Stepwise mutation of a minibinder against a phage protein

The target is the replication protein A C-terminal domain-containing protein of Salicola phage SCTP-2, possibly a single domain of it.

Target sequence: MTNETTQTQTQTVTATRRGRPLSTKGRKARNAVLRILNSEQGTQGVTAKDIARQGKMSATAVRNRLNALERAGKVVKVGVRKSDGKGRPQAVYVKA

Starting design: SMRELRRLKQMLRDLQRKIQRMGYSGKASTAEYPRAIRVFARLLRRYMRLKRELFGPEAASPGIDQ

This is the structural model for those sequences.
Amino acid sequence: MTNETTQTQTQTVTATRRGRPLSTKGRKARNAVLRILNSEQGTQGVTAKDIARQGKMSATAVRNRLNALERAGKVVKVGVRKSDGKGRPQAVYVKA
Amino acid sequence: SMRELRRLKQMLRDLQRKIQRMGYSGKASTAEYPRAIRVFARLLRRYMRLKRELFGPEAASPGIDQ
Repeated sequence: MTNETTQTQTQTVTATRRGRPLSTKGRKARNAVLRILNSEQGTQGVTAKDIARQGKMSATAVRNRLNALERAGKVVKVGVRKSDGKGRPQAVYVKA
Repeated sequence: SMRELRRLKQMLRDLQRKIQRMGYSGKASTAEYPRAIRVFARLLRRYMRLKRELFGPEAASPGIDQ
């Protein structure tokens, strides 16, 4: 059992806490999300399904990256739409 | 200027409500919907640029929901 406890005067500055480094899959999803958001298509709003289809990747991985970008203030959810006119409405994002 | 910033914020909030209403009412398939989103994106970029100019590059939050 090992406990390292260093009692220091911790700054109260709130730094943006970063989670675990992204895996290769996570980096691919982030790069695809940013690429599509920065494109002309992104100016009309995109859903996670749109990005996942174009990048040929998991919609879950894309949604995770969109959620992180939204928490960081880099994207804004502007509404919902059905990606192909069917199914559950999907959140629509634009770059902030 | 702070006046322009407040004006942009209000315009963004109003437009977001319109876009949300269109999405729920079935108008998302009309040309009006992507057009409204393009306007929103353009105003948002202007709003964020002005925020950075007024408050520095670390003003990251859109803040339009407040």

All structures and effects on binding described here are computed predictions, not measurements.

The first step is P34L, and the variant, set against the starting design, is predicted to be an equivalent binder. Pro34, in helix 2 of the binder, packs against the target's Gln44, whereas leucine only grazes Gln44 and Arg81. The larger hydrophobic side chain appears to find little to bury beside these polar residues, and the starting sequence remains the working design.

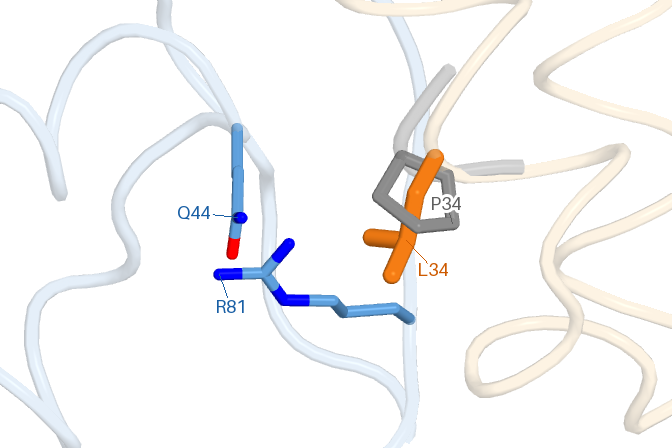
P34L beside target Gln44 and Arg81, with the old side chain in gray, the new one in orange and target residues in blue. The close-ups each come from a single predicted structure, whose polar contacts are dashed; some don't hold up in repeat predictions, and the text doesn't count them.

With Y24W in place, the binder is expected to bind the target as before. Tyr24, in helix 1, rests on Val80 of a target strand, and tryptophan keeps that contact while extending to the target's Pro89. Aromatic rings generally stack well on proline, but the added surface brings no evident benefit, and tyrosine stays.

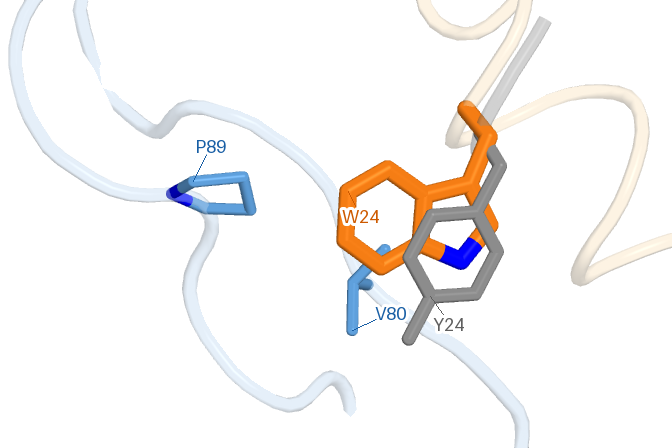
Y24W with target Val80 and Pro89.

The predicted binding outcome for I37V, with the working design as the point of comparison, is a gain. Ile37, in helix 2, packs against the target's Gln44, Gly45 and Val78. Valine, still branched and hydrophobic but one carbon smaller, keeps Gln44 and Val78 and gives up Gly45. Since the improvement comes with less contact, the smaller residue may let the helix sit more comfortably on the target. I37V enters the working design.

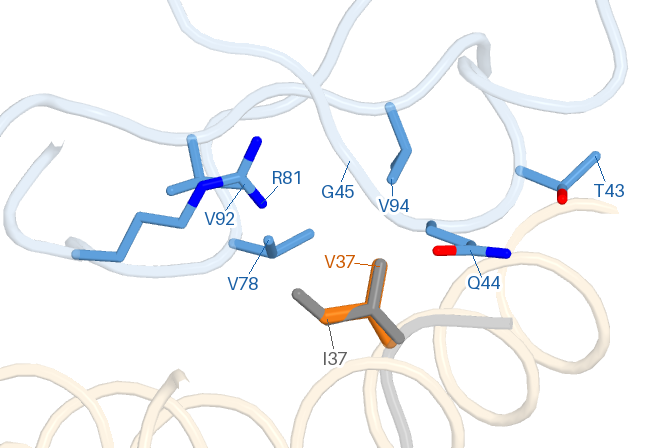
I37V with nearby target residues, including Gln44, Gly45 and Val78.

The F40L+A60V variant, set against the working design, is predicted to be a much weaker binder. Phe40, in helix 2, covers a hydrophobic patch formed by the target's Val76, Val78 and Val94, while the binder's loop residue Ala60 makes no stable contact. The variant cannot be placed on the target with confidence. Loss of the broad ring over the valines is the likelier cause, although the mutations are not tested separately. Neither is kept.

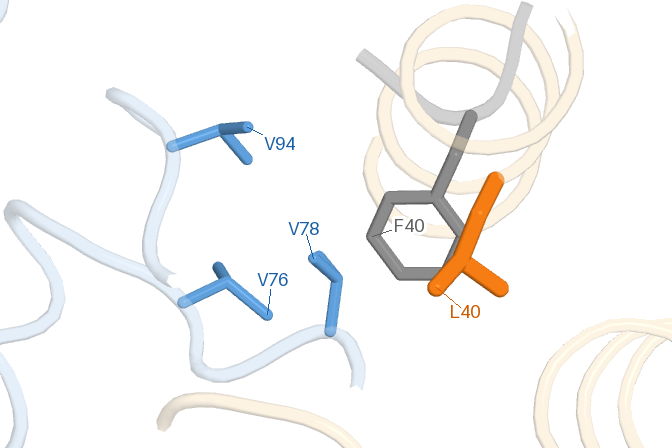
F40L with target Val76, Val78 and Val94.

Once Q16R+Y24R is introduced, the binder is modelled as binding about as tightly as before. Gln16, in helix 1, hydrogen bonds to the backbone of target Lys77 and packs against Val78; arginine retains only the packing. At binder position 24, arginine loses the contact with Val80 and forms no lasting replacement. The contacts do not explain why these losses cost so little. The working design is unchanged.

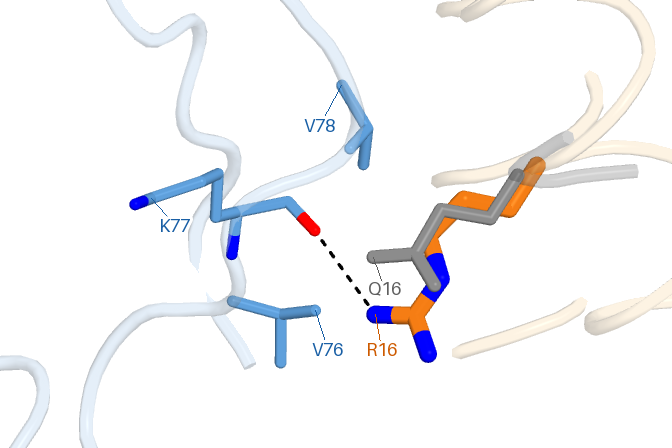
Q16R with target Val76, Lys77 and Val78.

For Q20D, the predicted outcome relative to the working design is a loss. Gln20, in helix 1, lightly touches the target strand from Val78 to Val80, whereas aspartate packs against Gly79 and hydrogen bonds to the Val80 backbone. Elsewhere, binder Gly23 gains a backbone hydrogen bond with target Lys82, and binder Arg38 forms a salt bridge with target Glu40 and a hydrogen bond to Thr43. However, the binder's Tyr33 loses its own bond to the Val80 backbone, and its Phe40 leaves Val94. The new polar contacts apparently fail to make up for those displaced, and the mutation is dropped.

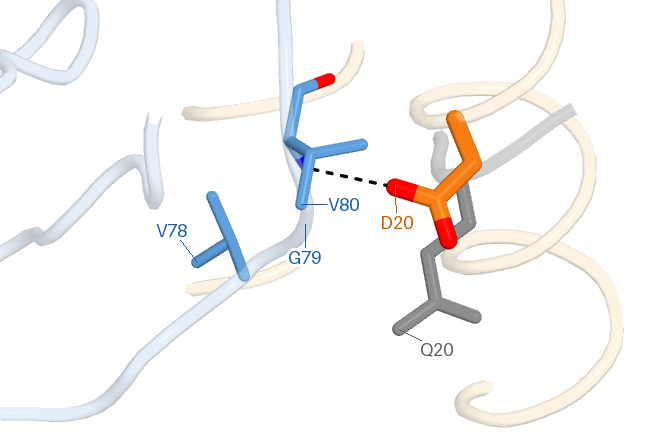
Q20D with target Val78, Gly79 and Val80.

Compared with the working design, the Q20G+Y33E variant is predicted to be a weaker binder. Glycine at binder position 20 only brushes the target's Gly79 and Val80. Tyr33, in helix 2, hydrogen bonds to the Val80 backbone and lies against target Arg81; glutamate exchanges both interactions for a salt bridge with Arg81. Binder Met48 also comes to rest on target Ala96. An exposed salt bridge may be a poor substitute for the tyrosine, but glycine also tends to destabilize helices, so either mutation could be responsible. Both are discarded.

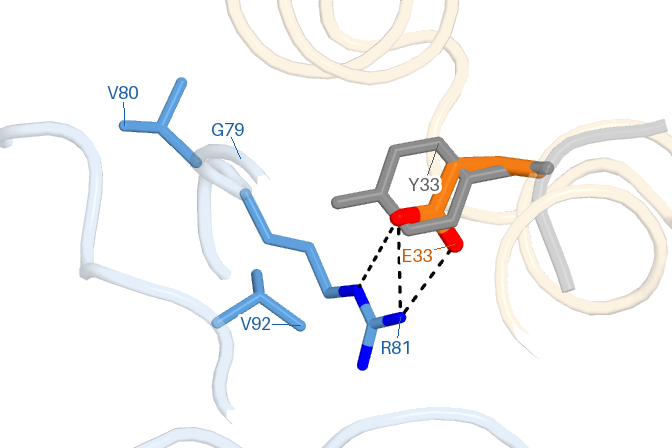
Y33E with target Gly79, Val80, Arg81 and Val92.

With I19A+S25A in place, the binder is expected to bind the target more tightly. Both positions lie in helix 1. Ala19 packs against target Val78 as isoleucine did, and neither serine nor alanine at position 25 makes steady contact with the target. Less bulk at position 19 may let the helix settle against the strand, and alanine generally favors a helix more than serine does, but the two contributions cannot be separated. Both mutations join I37V in the working design.

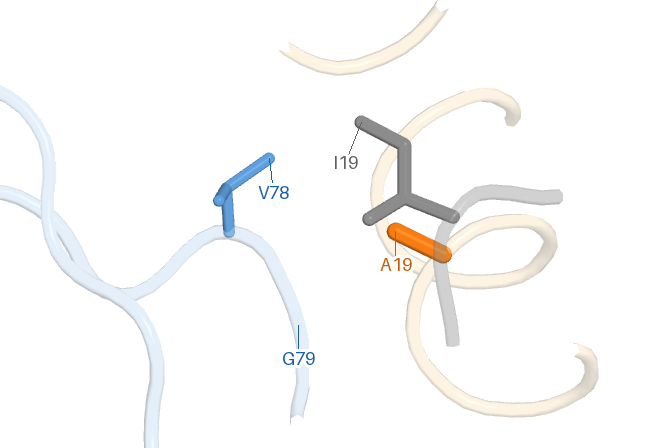
I19A with target Val78 and Gly79.

The computed binding outcome for G23Y, measured against this working design, is a large loss. Gly23, in helix 1, sits just within reach of the target's Val80, and with tyrosine there the model finds no reliable binding arrangement. The likely inference is that the helix passes too close to the target to accommodate a ring. Glycine is retained.

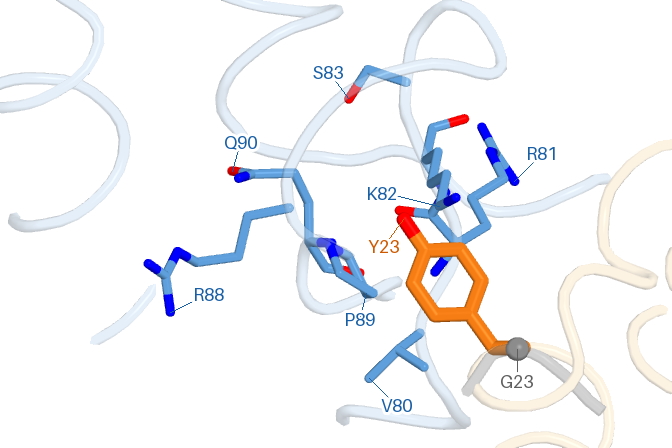
G23Y laid onto the earlier design's pose, with target residues including Val80, Arg81, Lys82 and Pro89.

The A19S+G23L variant is predicted to be a far weaker binder than the working design. Serine puts a polar hydroxyl where Ala19 meets the hydrophobic target Val78, and leucine adds bulk where Gly23 approaches Val80. Again no dependable complex emerges. Crowding at binder position 23 would account for both this result and the previous one, though the serine may contribute. Neither mutation is carried forward.

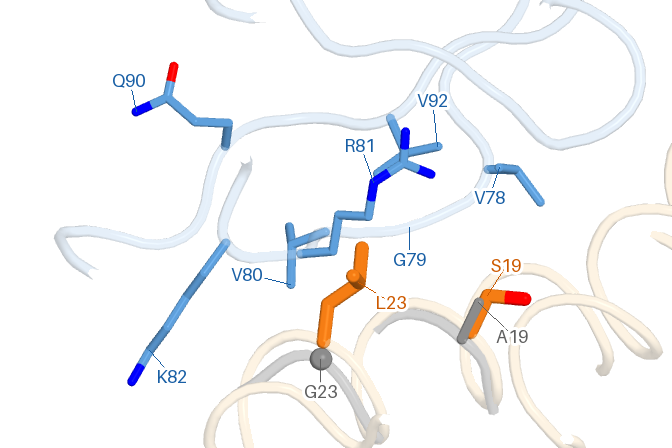
A19S+G23L laid onto the earlier design's pose, with target residues including Val78, Val80 and Arg81.

When Y33E is introduced alone, the binder is predicted to bind much more loosely. The tyrosine's hydrogen bond to the target's Val80 backbone and its packing on Arg81 disappear, and this time glutamate holds no stable contact. Binder Val37 also comes away from target Val78, and binder Pro62, in a loop, loses Val76 while picking up Ala72. These wider changes suggest that Tyr33 helps position the whole binder, and it is kept.

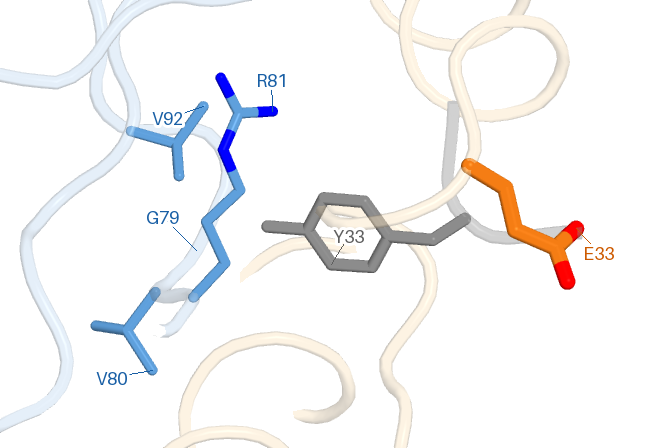
Y33E with target Val80, Arg81 and their neighbors Gly79 and Val92.

The predicted outcome for Q20D, now compared with the design carrying Ala19 and Ala25, is no appreciable change. Here Gln20 packs against target Gly79, and aspartate trades that contact for a hydrogen bond to the Val80 backbone. The binder's Tyr33 and Phe40 keep their contacts, which may be why the earlier penalty does not recur. The effect of this mutation thus seems to depend on the surrounding sequence. Gln20 stays.

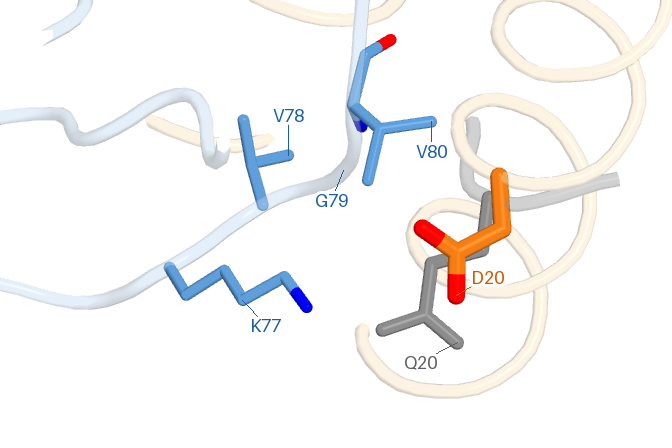
Q20D with target Lys77, Val78, Gly79 and Val80.

The A60N variant, set against the working design, is expected to be an equivalent binder. Neither alanine nor asparagine at this loop position engages the target in a lasting way, consistent with a site outside the interface. Binder Tyr33 loses its packing on target Arg81 without evident cost, hinting that its hydrogen bond is the more important interaction. The mutation is not taken up.

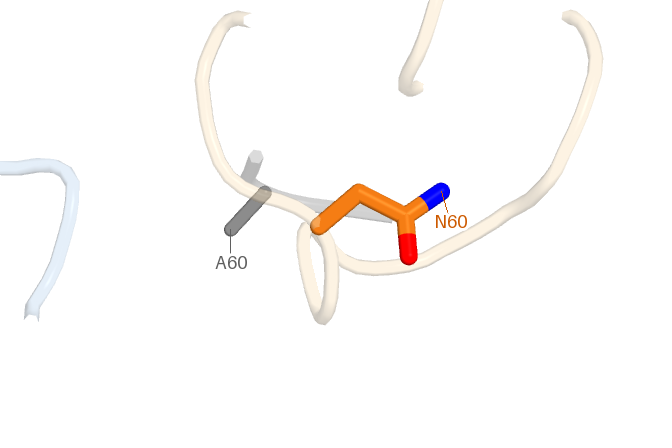
A60N, with the old binder laid onto the new pose and no target residue close enough to be drawn.

With V37T+L44Q in place, the binder is modelled as binding far more loosely. In helix 2, Val37 packs against the target's Gln44 and Val78, and Leu44 against the target's Val76 and Ala96. The variant has no well-defined position on the target. Both mutations put polar groups against largely hydrophobic surface, where shedding water is probably costly, but their individual shares are unknown. The working design keeps valine and leucine.

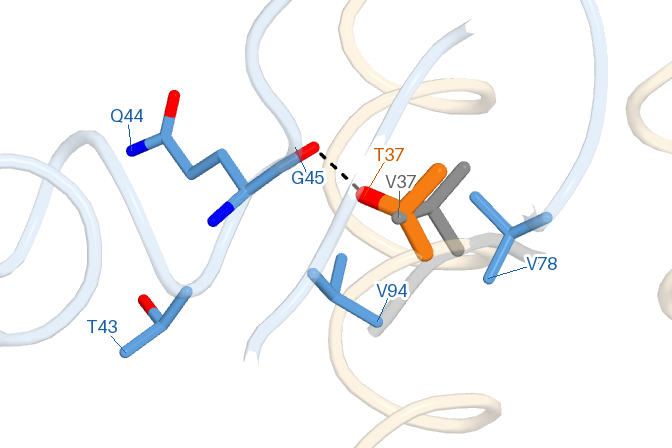
V37T with nearby target residues, including Gln44, Val78 and Val94.

For Q16N+A60M, the predicted outcome against the working design is a large loss. Asparagine at binder position 16 still packs against target Val78, but its backbone hydrogen bond goes to Gly79 in place of Lys77. Met60, like the alanine it replaces, has no steady contact. The shorter amide might pull helix 1 out of alignment, yet the variant with Arg16 lost the Lys77 bond without penalty, so the contacts do not fully explain the result. Both mutations are rejected.

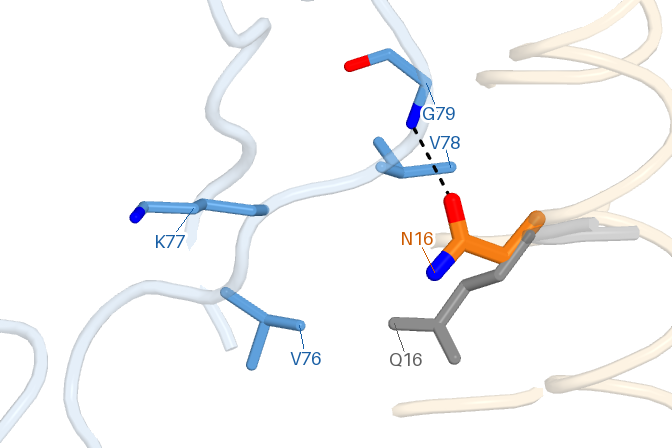
Q16N with target Val76, Lys77, Val78 and Gly79.

The V37L+P62W variant is computed to be a much weaker binder than the working design. Val37 lies against the target's Gln44 and Val78, and the loop residue Pro62 against its Gly73 and Val76; after both are enlarged, the variant cannot be docked convincingly. Leucine may crowd a site where valine already outperforms isoleucine, while tryptophan replaces a compact, rigid residue with a bulky one. Either could be the cause, and neither is kept.

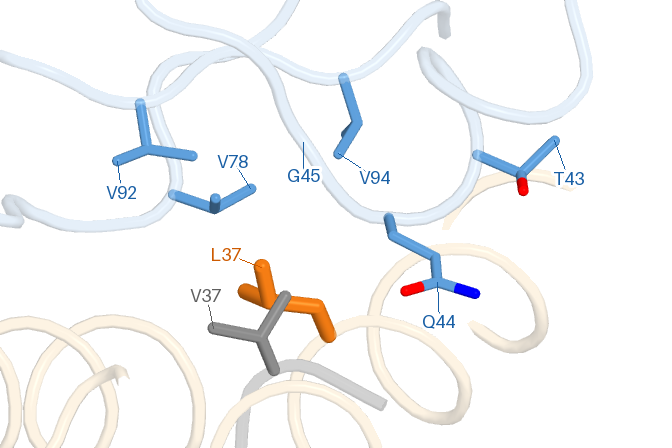
V37L with nearby target residues, including Gln44, Gly45 and Val78.

Once Y33F+V37I is introduced, the binder is predicted to bind more loosely. Phenylalanine at binder position 33 packs against target Arg81 and Val92 but lacks the hydroxyl needed to bond to the Val80 backbone. Isoleucine contacts the target's Gln44 and Val78 just as valine does. Both the missing hydrogen bond and the return to the larger residue are plausible contributors, and the working design stands.

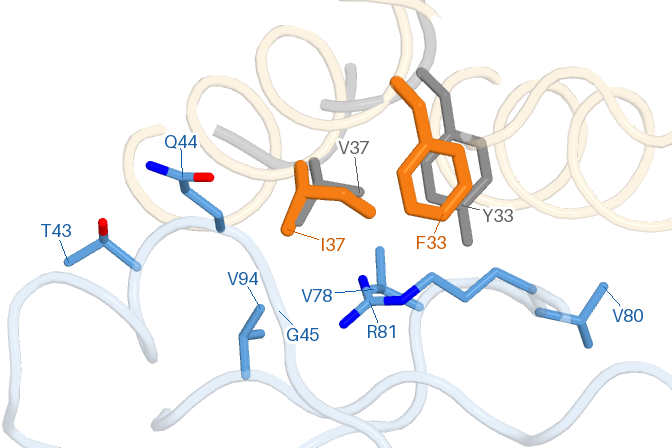
Y33F+V37I with target residues including Gln44, Val78, Val80 and Arg81.

The expected binding outcome for Y24R alone, with the working design as the reference, is essentially neutral. Binder Tyr24 now packs against target Val80 and Pro89, whereas arginine only skims Val80. Together with the earlier tryptophan and arginine variants, this suggests that the packing here contributes little. Tyrosine is retained.

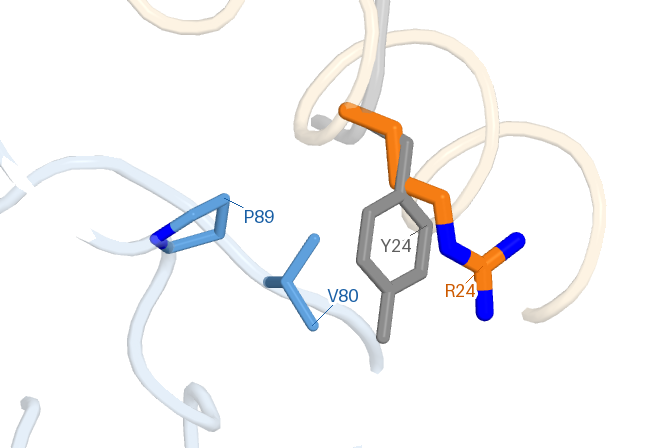
Y24R with target Val80 and Pro89.

The best design overall carries I19A+S25A+I37V. It is predicted to bind far better than the starting design, and its interface is modelled with confidence.

Final design: SMRELRRLKQMLRDLQRKAQRMGYAGKASTAEYPRAVRVFARLLRRYMRLKRELFGPEAASPGIDQ

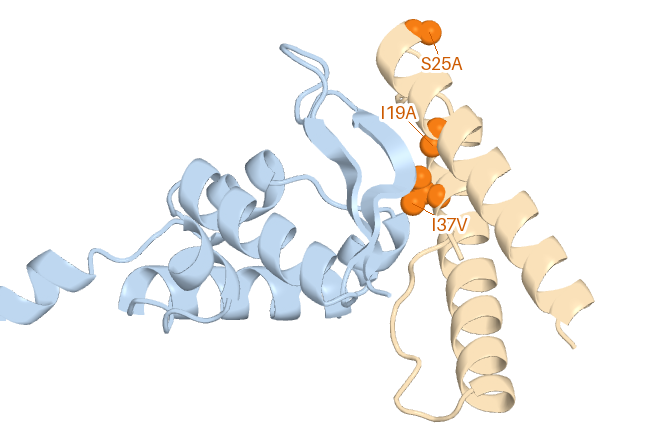
The final complex, with the target in pale blue, the binder in pale orange and side chains that differ from the start as orange spheres.

For this target, the predictions favor a binder that lies closely along the strand from Val76 to Arg81, covering its valines and hydrogen bonding to its backbone. The best-supported binder residues are Tyr33, whose hydroxyl reaches the backbone of target Val80, valine at position 37 against target Gln44 and Val78, and glycine at position 23. The favored design also has the Phe40 ring over target Val76, Val78 and Val94, Leu44 on target Val76 and Ala96, Pro62 on target Gly73 and Val76, Gln16 at the target's Lys77 backbone, and alanines at positions 19 and 25, although these are varied only in combination.

Binder positions 24 and 34 tolerate the substitutions tried, position 60 accepts asparagine, and position 20 depends on context. The predictions argue against bulk at position 23, glutamate at position 33 and enlargement of Val37, and, less certainly, against shortening Gln16, removing the Phe40 ring or placing polar side chains on the target's valines. Close fit appears to matter more here than added contact.